# Side-chain replacements in a nanobody designed against Protein ninG

The target was Protein ninG from Bacteroidales, or possibly one domain of it.

Target sequence: MNYKAKLDRIFSEYVRLRDSDSNGYGRCISCGKVVFWKDADAGHYVNRKHMSLRFDEKNVNLQCRSCNRFDEGNMIGYNHGLIEKYGDKVISYLDIKRHNISKIGPTEYTVLIKHYQQEVKRLKEQKGL

Starting nanobody, numbered sequentially along the chain: QVQLQESGGGLVQAGGSLRLSCAKSGRTDSIQATGWFRQAPGKEREFVAAINWDSGRTNYADSVKGRFTILRDKGMNTAYLQMNSLEPEDTAVYYCAAGTLAFLRAEDFDFWGQGTQVTVSS

A model of the two together, with the target as the first chain:
Amino acid sequence: MNYKAKLDRIFSEYVRLRDSDSNGYGRCISCGKVVFWKDADAGHYVNRKHMSLRFDEKNVNLQCRSCNRFDEGNMIGYNHGLIEKYGDKVISYLDIKRHNISKIGPTEYTVLIKHYQQEVKRLKEQKGL
Amino acid sequence: QVQLQESGGGLVQAGGSLRLSCAKSGRTDSIQATGWFRQAPGKEREFVAAINWDSGRTNYADSVKGRFTILRDKGMNTAYLQMNSLEPEDTAVYYCAAGTLAFLRAEDFDFWGQGTQVTVSS
Repeated sequence: MNYKAKLDRIFSEYVRLRDSDSNGYGRCISCGKVVFWKDADAGHYVNRKHMSLRFDEKNVNLQCRSCNRFDEGNMIGYNHGLIEKYGDKVISYLDIKRHNISKIGPTEYTVLIKHYQQEVKRLKEQKGL
Repeated sequence: QVQLQESGGGLVQAGGSLRLSCAKSGRTDSIQATGWFRQAPGKEREFVAAINWDSGRTNYADSVKGRFTILRDKGMNTAYLQMNSLEPEDTAVYYCAAGTLAFLRAEDFDFWGQGTQVTVSS
């Protein structure tokens, strides 16, 4: 069973729904453009190779594909967007946490997958999506 | 759905203070921002203040900075607008608003209350 890939998929769906309004439109964390959630990515501020932050809800935000895929993540814009969304302490929080070692076992993956499956269902019902 | 109930409006003399309340009910767990707007007779509705529900980060219109304070009580599911040093130009119907996006931009608010009248006399 590829638990990490399954969690990646459901977490991405959760992030994009979380960051969208009741019509399914959200603002790119990096450039502020309005995008439909299905046409957006769940972009990482600190690279997804850092397991301590791969599934961190502040590290992963709705991001348009142009910024995520072609502008090297537009990290200057991402920084400004994070501060706008969460306040200036978010950057130090992420910098500290990125150095933590995180090993997620099969049981923890299963709990997280179930949790985010439930969150995706809840968000779709609340937003009519 | 989400319902917003304002209270605390009324008549006050210039220089006075009022505190507005906005109680949220219904499906409020997706709400990430709460704010206040106002509309004077013959004018367009304008942004006053907003607060991010989780972080407490705020945004204010320039015309109210230093005089108004937006607050939230997460346990009571209620936002407040403390209005000090009131001026006749603050006279308006004040609307509570809420949105599901975490940004505090005026265009990101989806749910609206019925409004409460604030009248500031000279």

All effects on binding were estimated from computed structures, and none was tested experimentally.

## CDR2 and CDR3 around target Glu84, Arg27 and Ser22

The first round made the replacement Arg57Lys in CDR2, where the arginine lay against target Glu84 and hydrogen-bonded to its backbone. The variant ranked far lower, and the starting design remained the template, the design on which replacements were made. No reliable binding geometry emerged. Since lysine kept the positive charge, the reach or hydrogen-bonding pattern of arginine probably mattered.

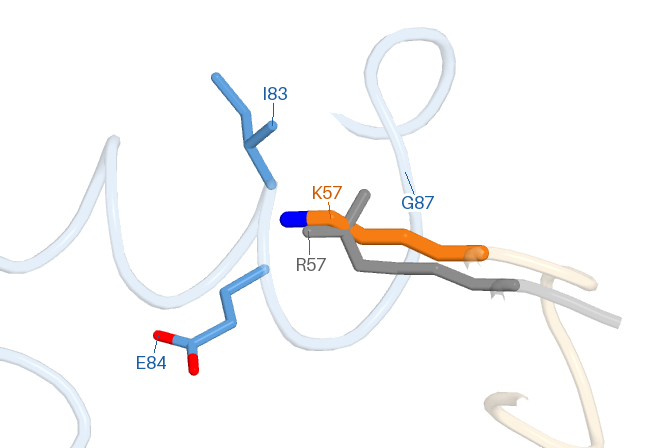
Arg57Lys beside target Ile83, Glu84 and Gly87, with the old side chain in gray, the new one in orange and target residues in blue. Each close-up shows one of several predicted models, with close polar atoms joined by dashes; only those that persist from model to model count as bonds in the text.

Round 2 introduced Thr100Tyr in CDR3, where threonine only grazed target Arg18, Ser20, Asp21, Ser22 and Lys127. The replacement was predicted to boost binding and entered the template. Tyrosine rested against target Asp21, Ser22 and Lys127 and hydrogen-bonded to the backbone of Gln126, apparently spanning a gap too wide for threonine. Elsewhere, binder Arg27 met target Gln126, while binder Ser30 and Arg57 gained hydrogen bonds to target Arg122 and the Ile83 backbone, respectively.

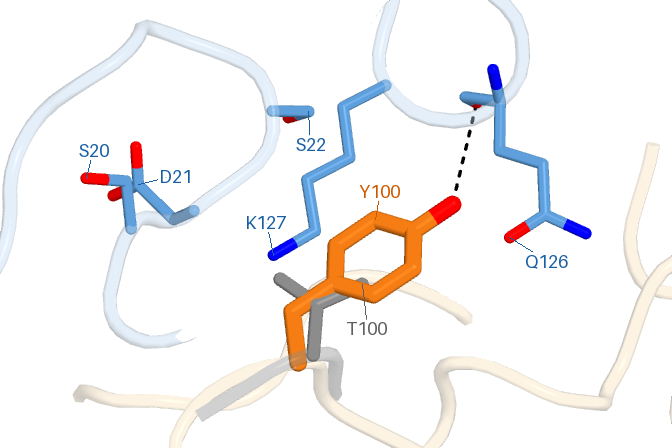
Thr100Tyr among target Ser20, Asp21, Ser22, Gln126 and Lys127.

In round 3, Asp108Glu lengthened a CDR3 side chain that formed a salt bridge with target Arg27. The predicted effect was strongly negative, and Asp108 was kept. The variant could not be placed on the target with confidence. With the charge unchanged, the extra methylene may have pushed the carboxylate out of position.

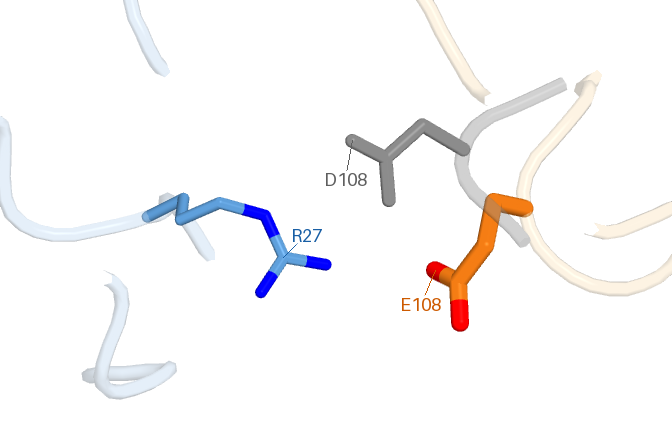
Asp108Glu, overlaid on the template's pose, beside target Arg27.

Phe103Tyr, in round 4, added a hydroxyl to a CDR3 ring that contacted target Arg27, Ile29, Glu84 and Lys85. The modelled interface improved, and the variant became the template. The ring kept the same partners. Binder Asp110 gained a hydrogen bond to the target Ser22 backbone, while binder Asp29 lost its salt bridge to target Arg122 and binder Arg57 its bond to target Ile83. A more polar ring may have suited its charged neighbours, but the contacts did not clearly explain the gain.

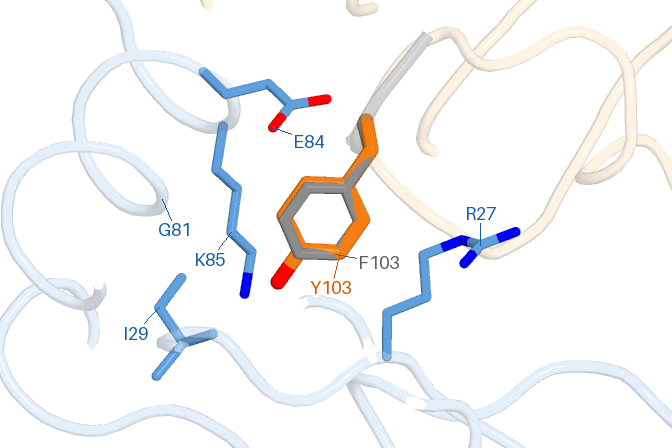
Phe103Tyr among target Arg27, Ile29, Glu84 and Lys85.

Round 5 tested Asp110Glu in CDR3, where the aspartate hydrogen-bonded to the side chain and backbone of target Ser22, close to the like charge of target Asp21. The replacement was predicted to stabilize the complex and was carried forward. Glutamate preserved the Ser22 bonds and also leaned against Asp21. Its length probably allowed closer packing, although the negative charges remained near each other.

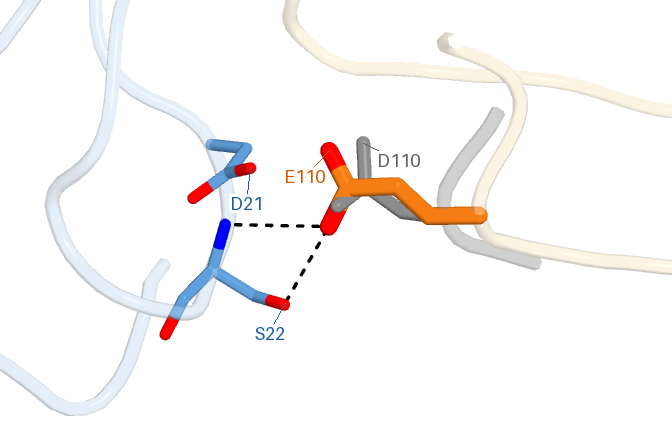
Asp110Glu beside target Asp21 and Ser22.

## Hydrogen bonds to the target backbone

In round 6, Asn52Leu replaced a CDR2 amide that hydrogen-bonded to the backbone of target Lys85. The variant ranked lower and was set aside. Leucine touched Lys85 without bonding to it, and binder Tyr103 lost contact with target Ile29 and Lys85. Nonpolar contact seemed a poor substitute for a bond that may also have helped to seat CDR3.

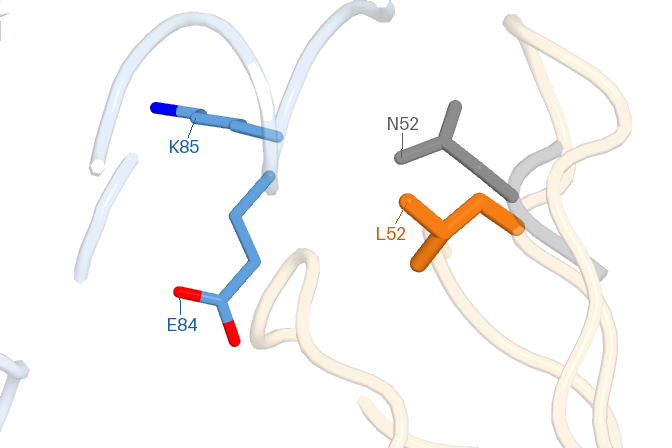
Asn52Leu beside target Glu84 and Lys85.

Round 7 examined Glu110Gln, which neutralized the side chain lying against target Asp21 and bonded to Ser22. This was predicted to diminish binding sharply, so glutamate stayed. The variant had no well-defined position on the target. Any relief from repulsion by Asp21 was apparently outweighed, perhaps because a carboxylate accepts hydrogen bonds from Ser22 better than an amide does.

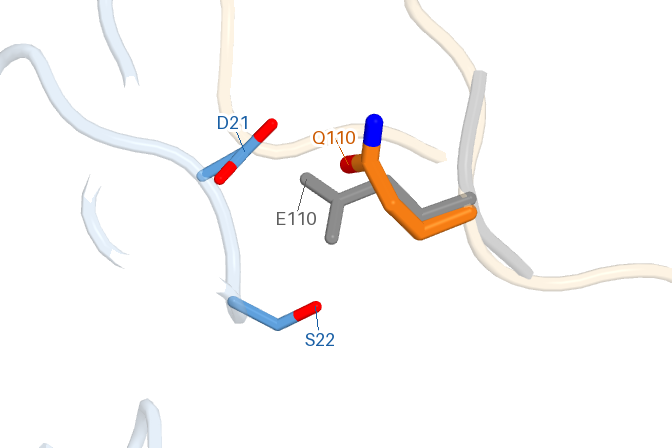
Glu110Gln, overlaid on the template's pose, beside target Asp21 and Ser22.

Arg57Gln, in round 8, put a shorter, neutral side chain in place of the arginine that contacted target Glu84 and its backbone. The predicted effect was large and negative, leaving the template unchanged. No dependable arrangement of the complex was found. Together with the lysine result, this suggested that neither charge nor hydrogen-bonding ability alone could stand in for the long side chain and guanidinium group of arginine.

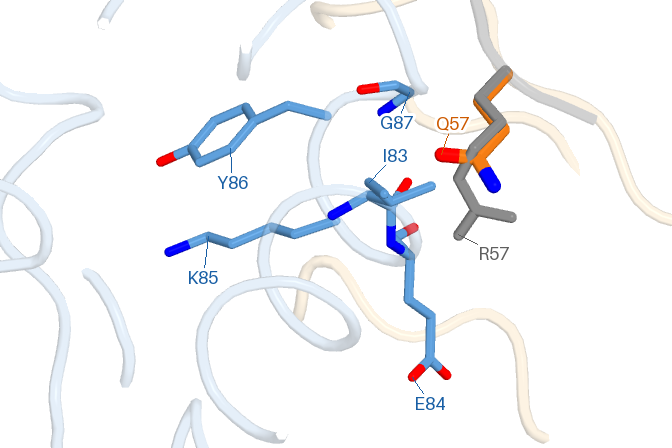
Arg57Gln, overlaid on the template's pose, near target Ile83 through Gly87.

## CDR3 at the Ser20 loop and CDR2 at Tyr86 of the target

Round 9 introduced Leu101Phe in CDR3, where leucine sat against target Ser20 and Asp21. The modelled interface deteriorated markedly, and leucine was retained. The ring kept those contacts and reached target Gly26 and Arg27, but neighbouring binder Tyr100 lost its hydrogen bond to the target Gln126 backbone. The added bulk may have displaced this stretch of CDR3.

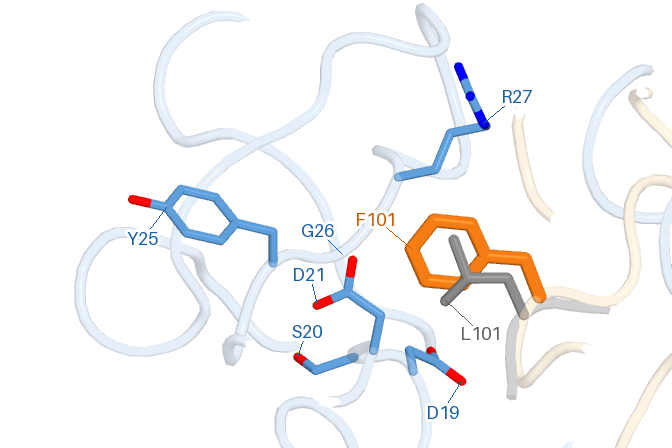
Leu101Phe near target Ser20, Asp21, Gly26 and Arg27.

In round 10, Ser55Thr added a methyl group to a CDR2 residue touching target Tyr86. The predicted effect was essentially neutral, and the template kept serine. Threonine made the same contact, which suggested that the methyl was accommodated but found nothing useful to engage.

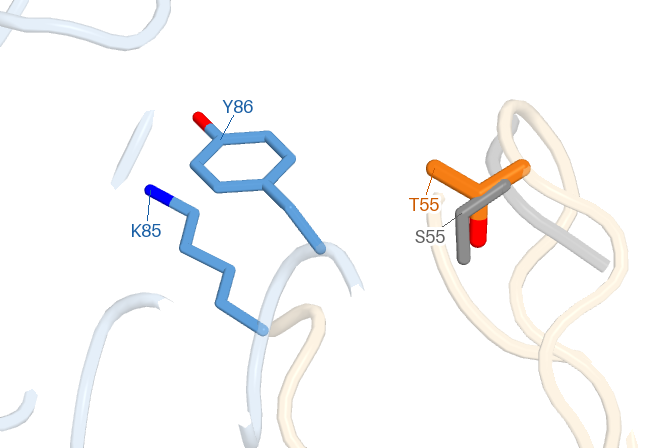
Ser55Thr beside target Lys85 and Tyr86.

Leu101Tyr, in round 11, placed a hydroxyl-bearing ring where leucine met target Ser20 and Asp21. The variant ranked far below the template and was dropped. Tyrosine extended the contacts to target Tyr25, Gly26 and Arg27 and hydrogen-bonded to Asp21 and the Tyr25 backbone, yet the bond from binder Tyr100 to target Gln126 again disappeared. Both aromatic replacements thus appeared to gain local contact at the expense of the wider fit.

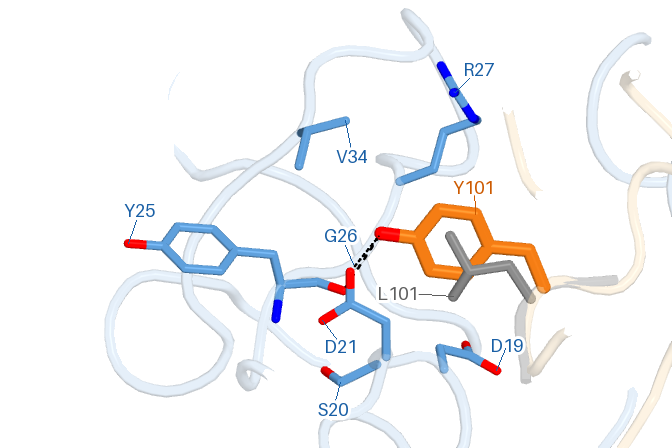
Leu101Tyr near target Ser20, Asp21, Tyr25, Gly26 and Arg27.

## CDR1 and the target's C-terminal helix

Round 12 tested Gln32Glu in CDR1. This glutamine had bonded to the target Arg18 backbone in the starting design but had no persistent target partner in the template. The replacement was predicted to destabilize the complex substantially and was not kept. Glutamate likewise found no steady partner, and binder Tyr100 lost its bond to target Gln126. Direct contacts offered no explanation, though the new charge might have disturbed the binder's loops.

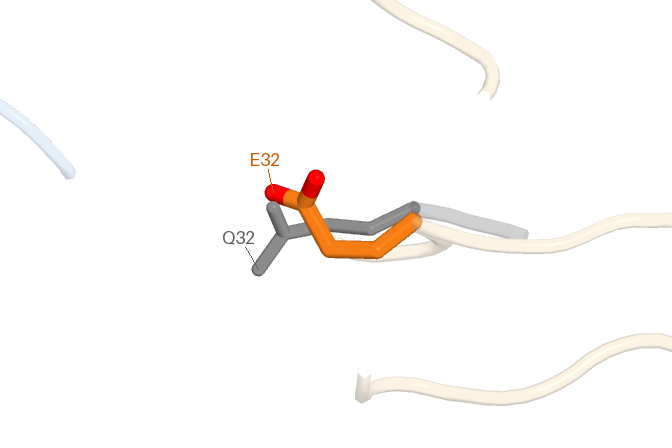
Gln32Glu, with the template overlaid on the variant's pose and no target residue near enough to draw.

In round 13, Ser30Asp altered a CDR1 residue that hydrogen-bonded to target Arg122 and Gln126. The variant ranked about level with the template and was not adopted. Aspartate formed a salt bridge with Arg122 and kept the Gln126 bond, and the backbone of binder Arg27 also bonded to Gln126. However, binder Tyr100 lost its contact with target Ser22 and its bond to Gln126, so gains and losses plausibly cancelled.

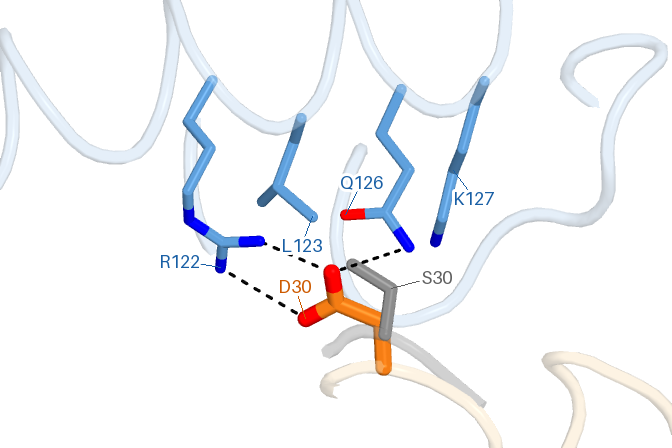
Ser30Asp beside target Arg122, Leu123, Gln126 and Lys127.

## The surfaces around target Ser22 and Lys85

Glu110Leu, in round 14, made nonpolar the side chain that touched target Asp21 and bonded to Ser22. It was predicted to diminish binding greatly, and Glu110 remained. No trustworthy bound structure was obtained. A leucine side chain cannot form hydrogen bonds, and the results for aspartate, glutamate, glutamine and leucine together pointed to a preference for a carboxylate, best carried on the longer chain.

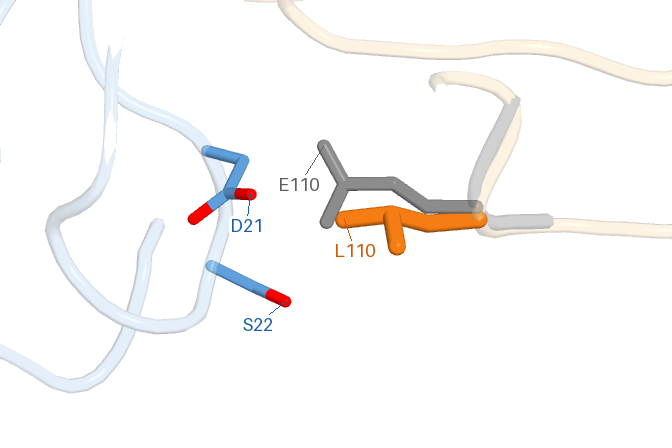
Glu110Leu, overlaid on the template's pose, beside target Asp21 and Ser22.

Round 15 introduced Ser55Lys at the CDR2 contact with target Tyr86. The modelled interface deteriorated, so serine stayed. Lysine gave up the Tyr86 contact and approached target Lys58, where repulsion was a likely cost. Hydrogen bonds from binder Ser30 to target Gln126 and from binder Asn52 to target Lys85 were lost. New ones, from the binder Asp29 backbone to target Gln126 and from binder Tyr103 to the target Arg27 backbone, apparently did not compensate.

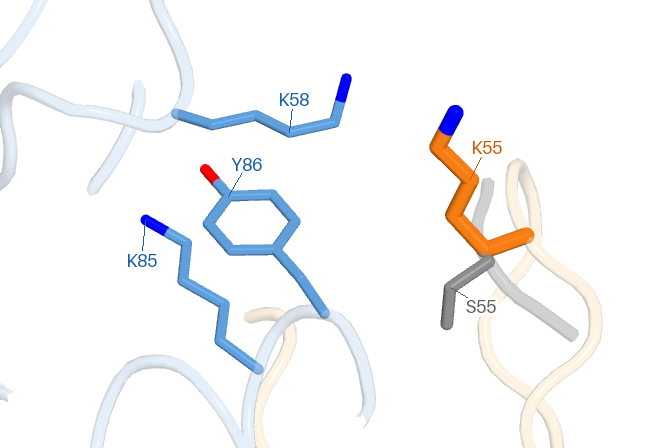
Ser55Lys near target Lys58, Lys85 and Tyr86.

In round 16, Tyr103Val substituted a small, branched side chain for the ring lying against target Arg27, Ile29, Glu84 and Lys85. The variant ranked far lower and was discarded. Its placement on the target was uncertain, but valine was probably too short to bridge these two separate segments of the target chain.

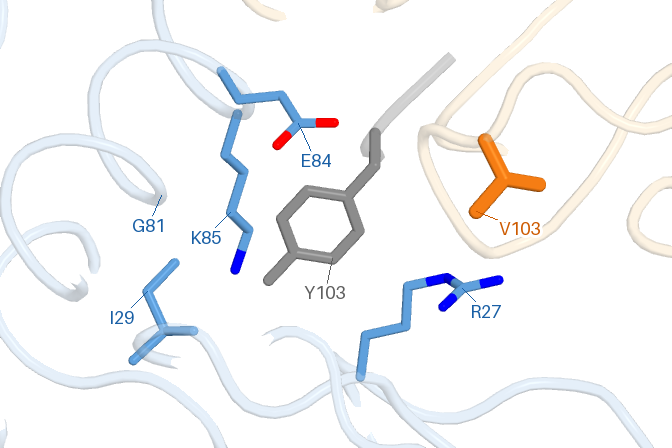
Tyr103Val, overlaid on the template's pose, among target Arg27, Ile29, Glu84 and Lys85.

Round 17 examined Tyr103Arg, exchanging the same ring, set among target Arg27, Ile29, Glu84 and Lys85, for a long cationic side chain. The replacement was predicted to destabilize the complex severely, and tyrosine was kept. No convincing binding mode emerged. Arginine may have been repelled by target Arg27 and Lys85, and, like valine, it lacked the aromatic ring shared by phenylalanine and tyrosine.

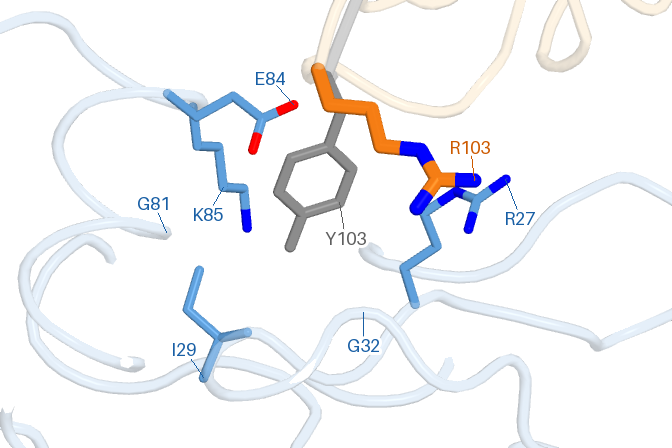
Tyr103Arg, overlaid on the template's pose, among target Arg27, Ile29, Glu84 and Lys85.

## The interface as a whole

The best design overall was Thr100Tyr/Phe103Tyr/Asp110Glu. It ranked far higher than the starting nanobody, and its interface was predicted with confidence.

Final sequence: QVQLQESGGGLVQAGGSLRLSCAKSGRTDSIQATGWFRQAPGKEREFVAAINWDSGRTNYADSVKGRFTILRDKGMNTAYLQMNSLEPEDTAVYYCAAGYLAYLRAEDFEFWGQGTQVTVSS

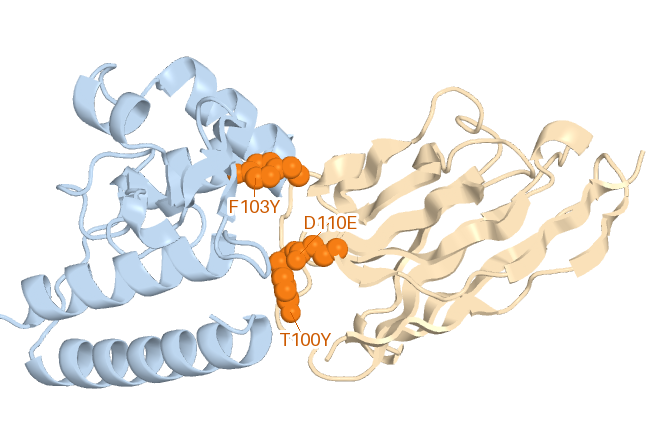
The final complex, with the target in pale blue, the binder in pale orange and the Thr100Tyr/Phe103Tyr/Asp110Glu side chains as orange spheres.

The predictions favored an interface carried mainly by CDR3, with tyrosine at binder position 100 linking the target's Asp21 and Ser22 to its C-terminal helix. Position 103 called for an aromatic ring, preferably tyrosine, against target Arg27, Ile29, Glu84 and Lys85. Acidic residues were favored at specific lengths: aspartate at 108 for target Arg27, and glutamate at 110 for target Ser22. Binder Arg105 and Glu107 formed salt bridges with target Glu84 and Arg27, respectively, but were never varied. In CDR2, Arg57 and Asn52 were preferred, probably for their bonds to the target backbone, while position 55 accepted serine or threonine. Position 30 in CDR1 accepted serine or aspartate.

The predictions argued against aromatic bulk in place of binder Leu101, a neutral residue at 110, lysine at 55 and glutamate at 32. They also cautioned against treating a conserved charge as safe or added contacts as sufficient, since the replacements they favored refined the local fit while leaving the core CDR3 contacts in place.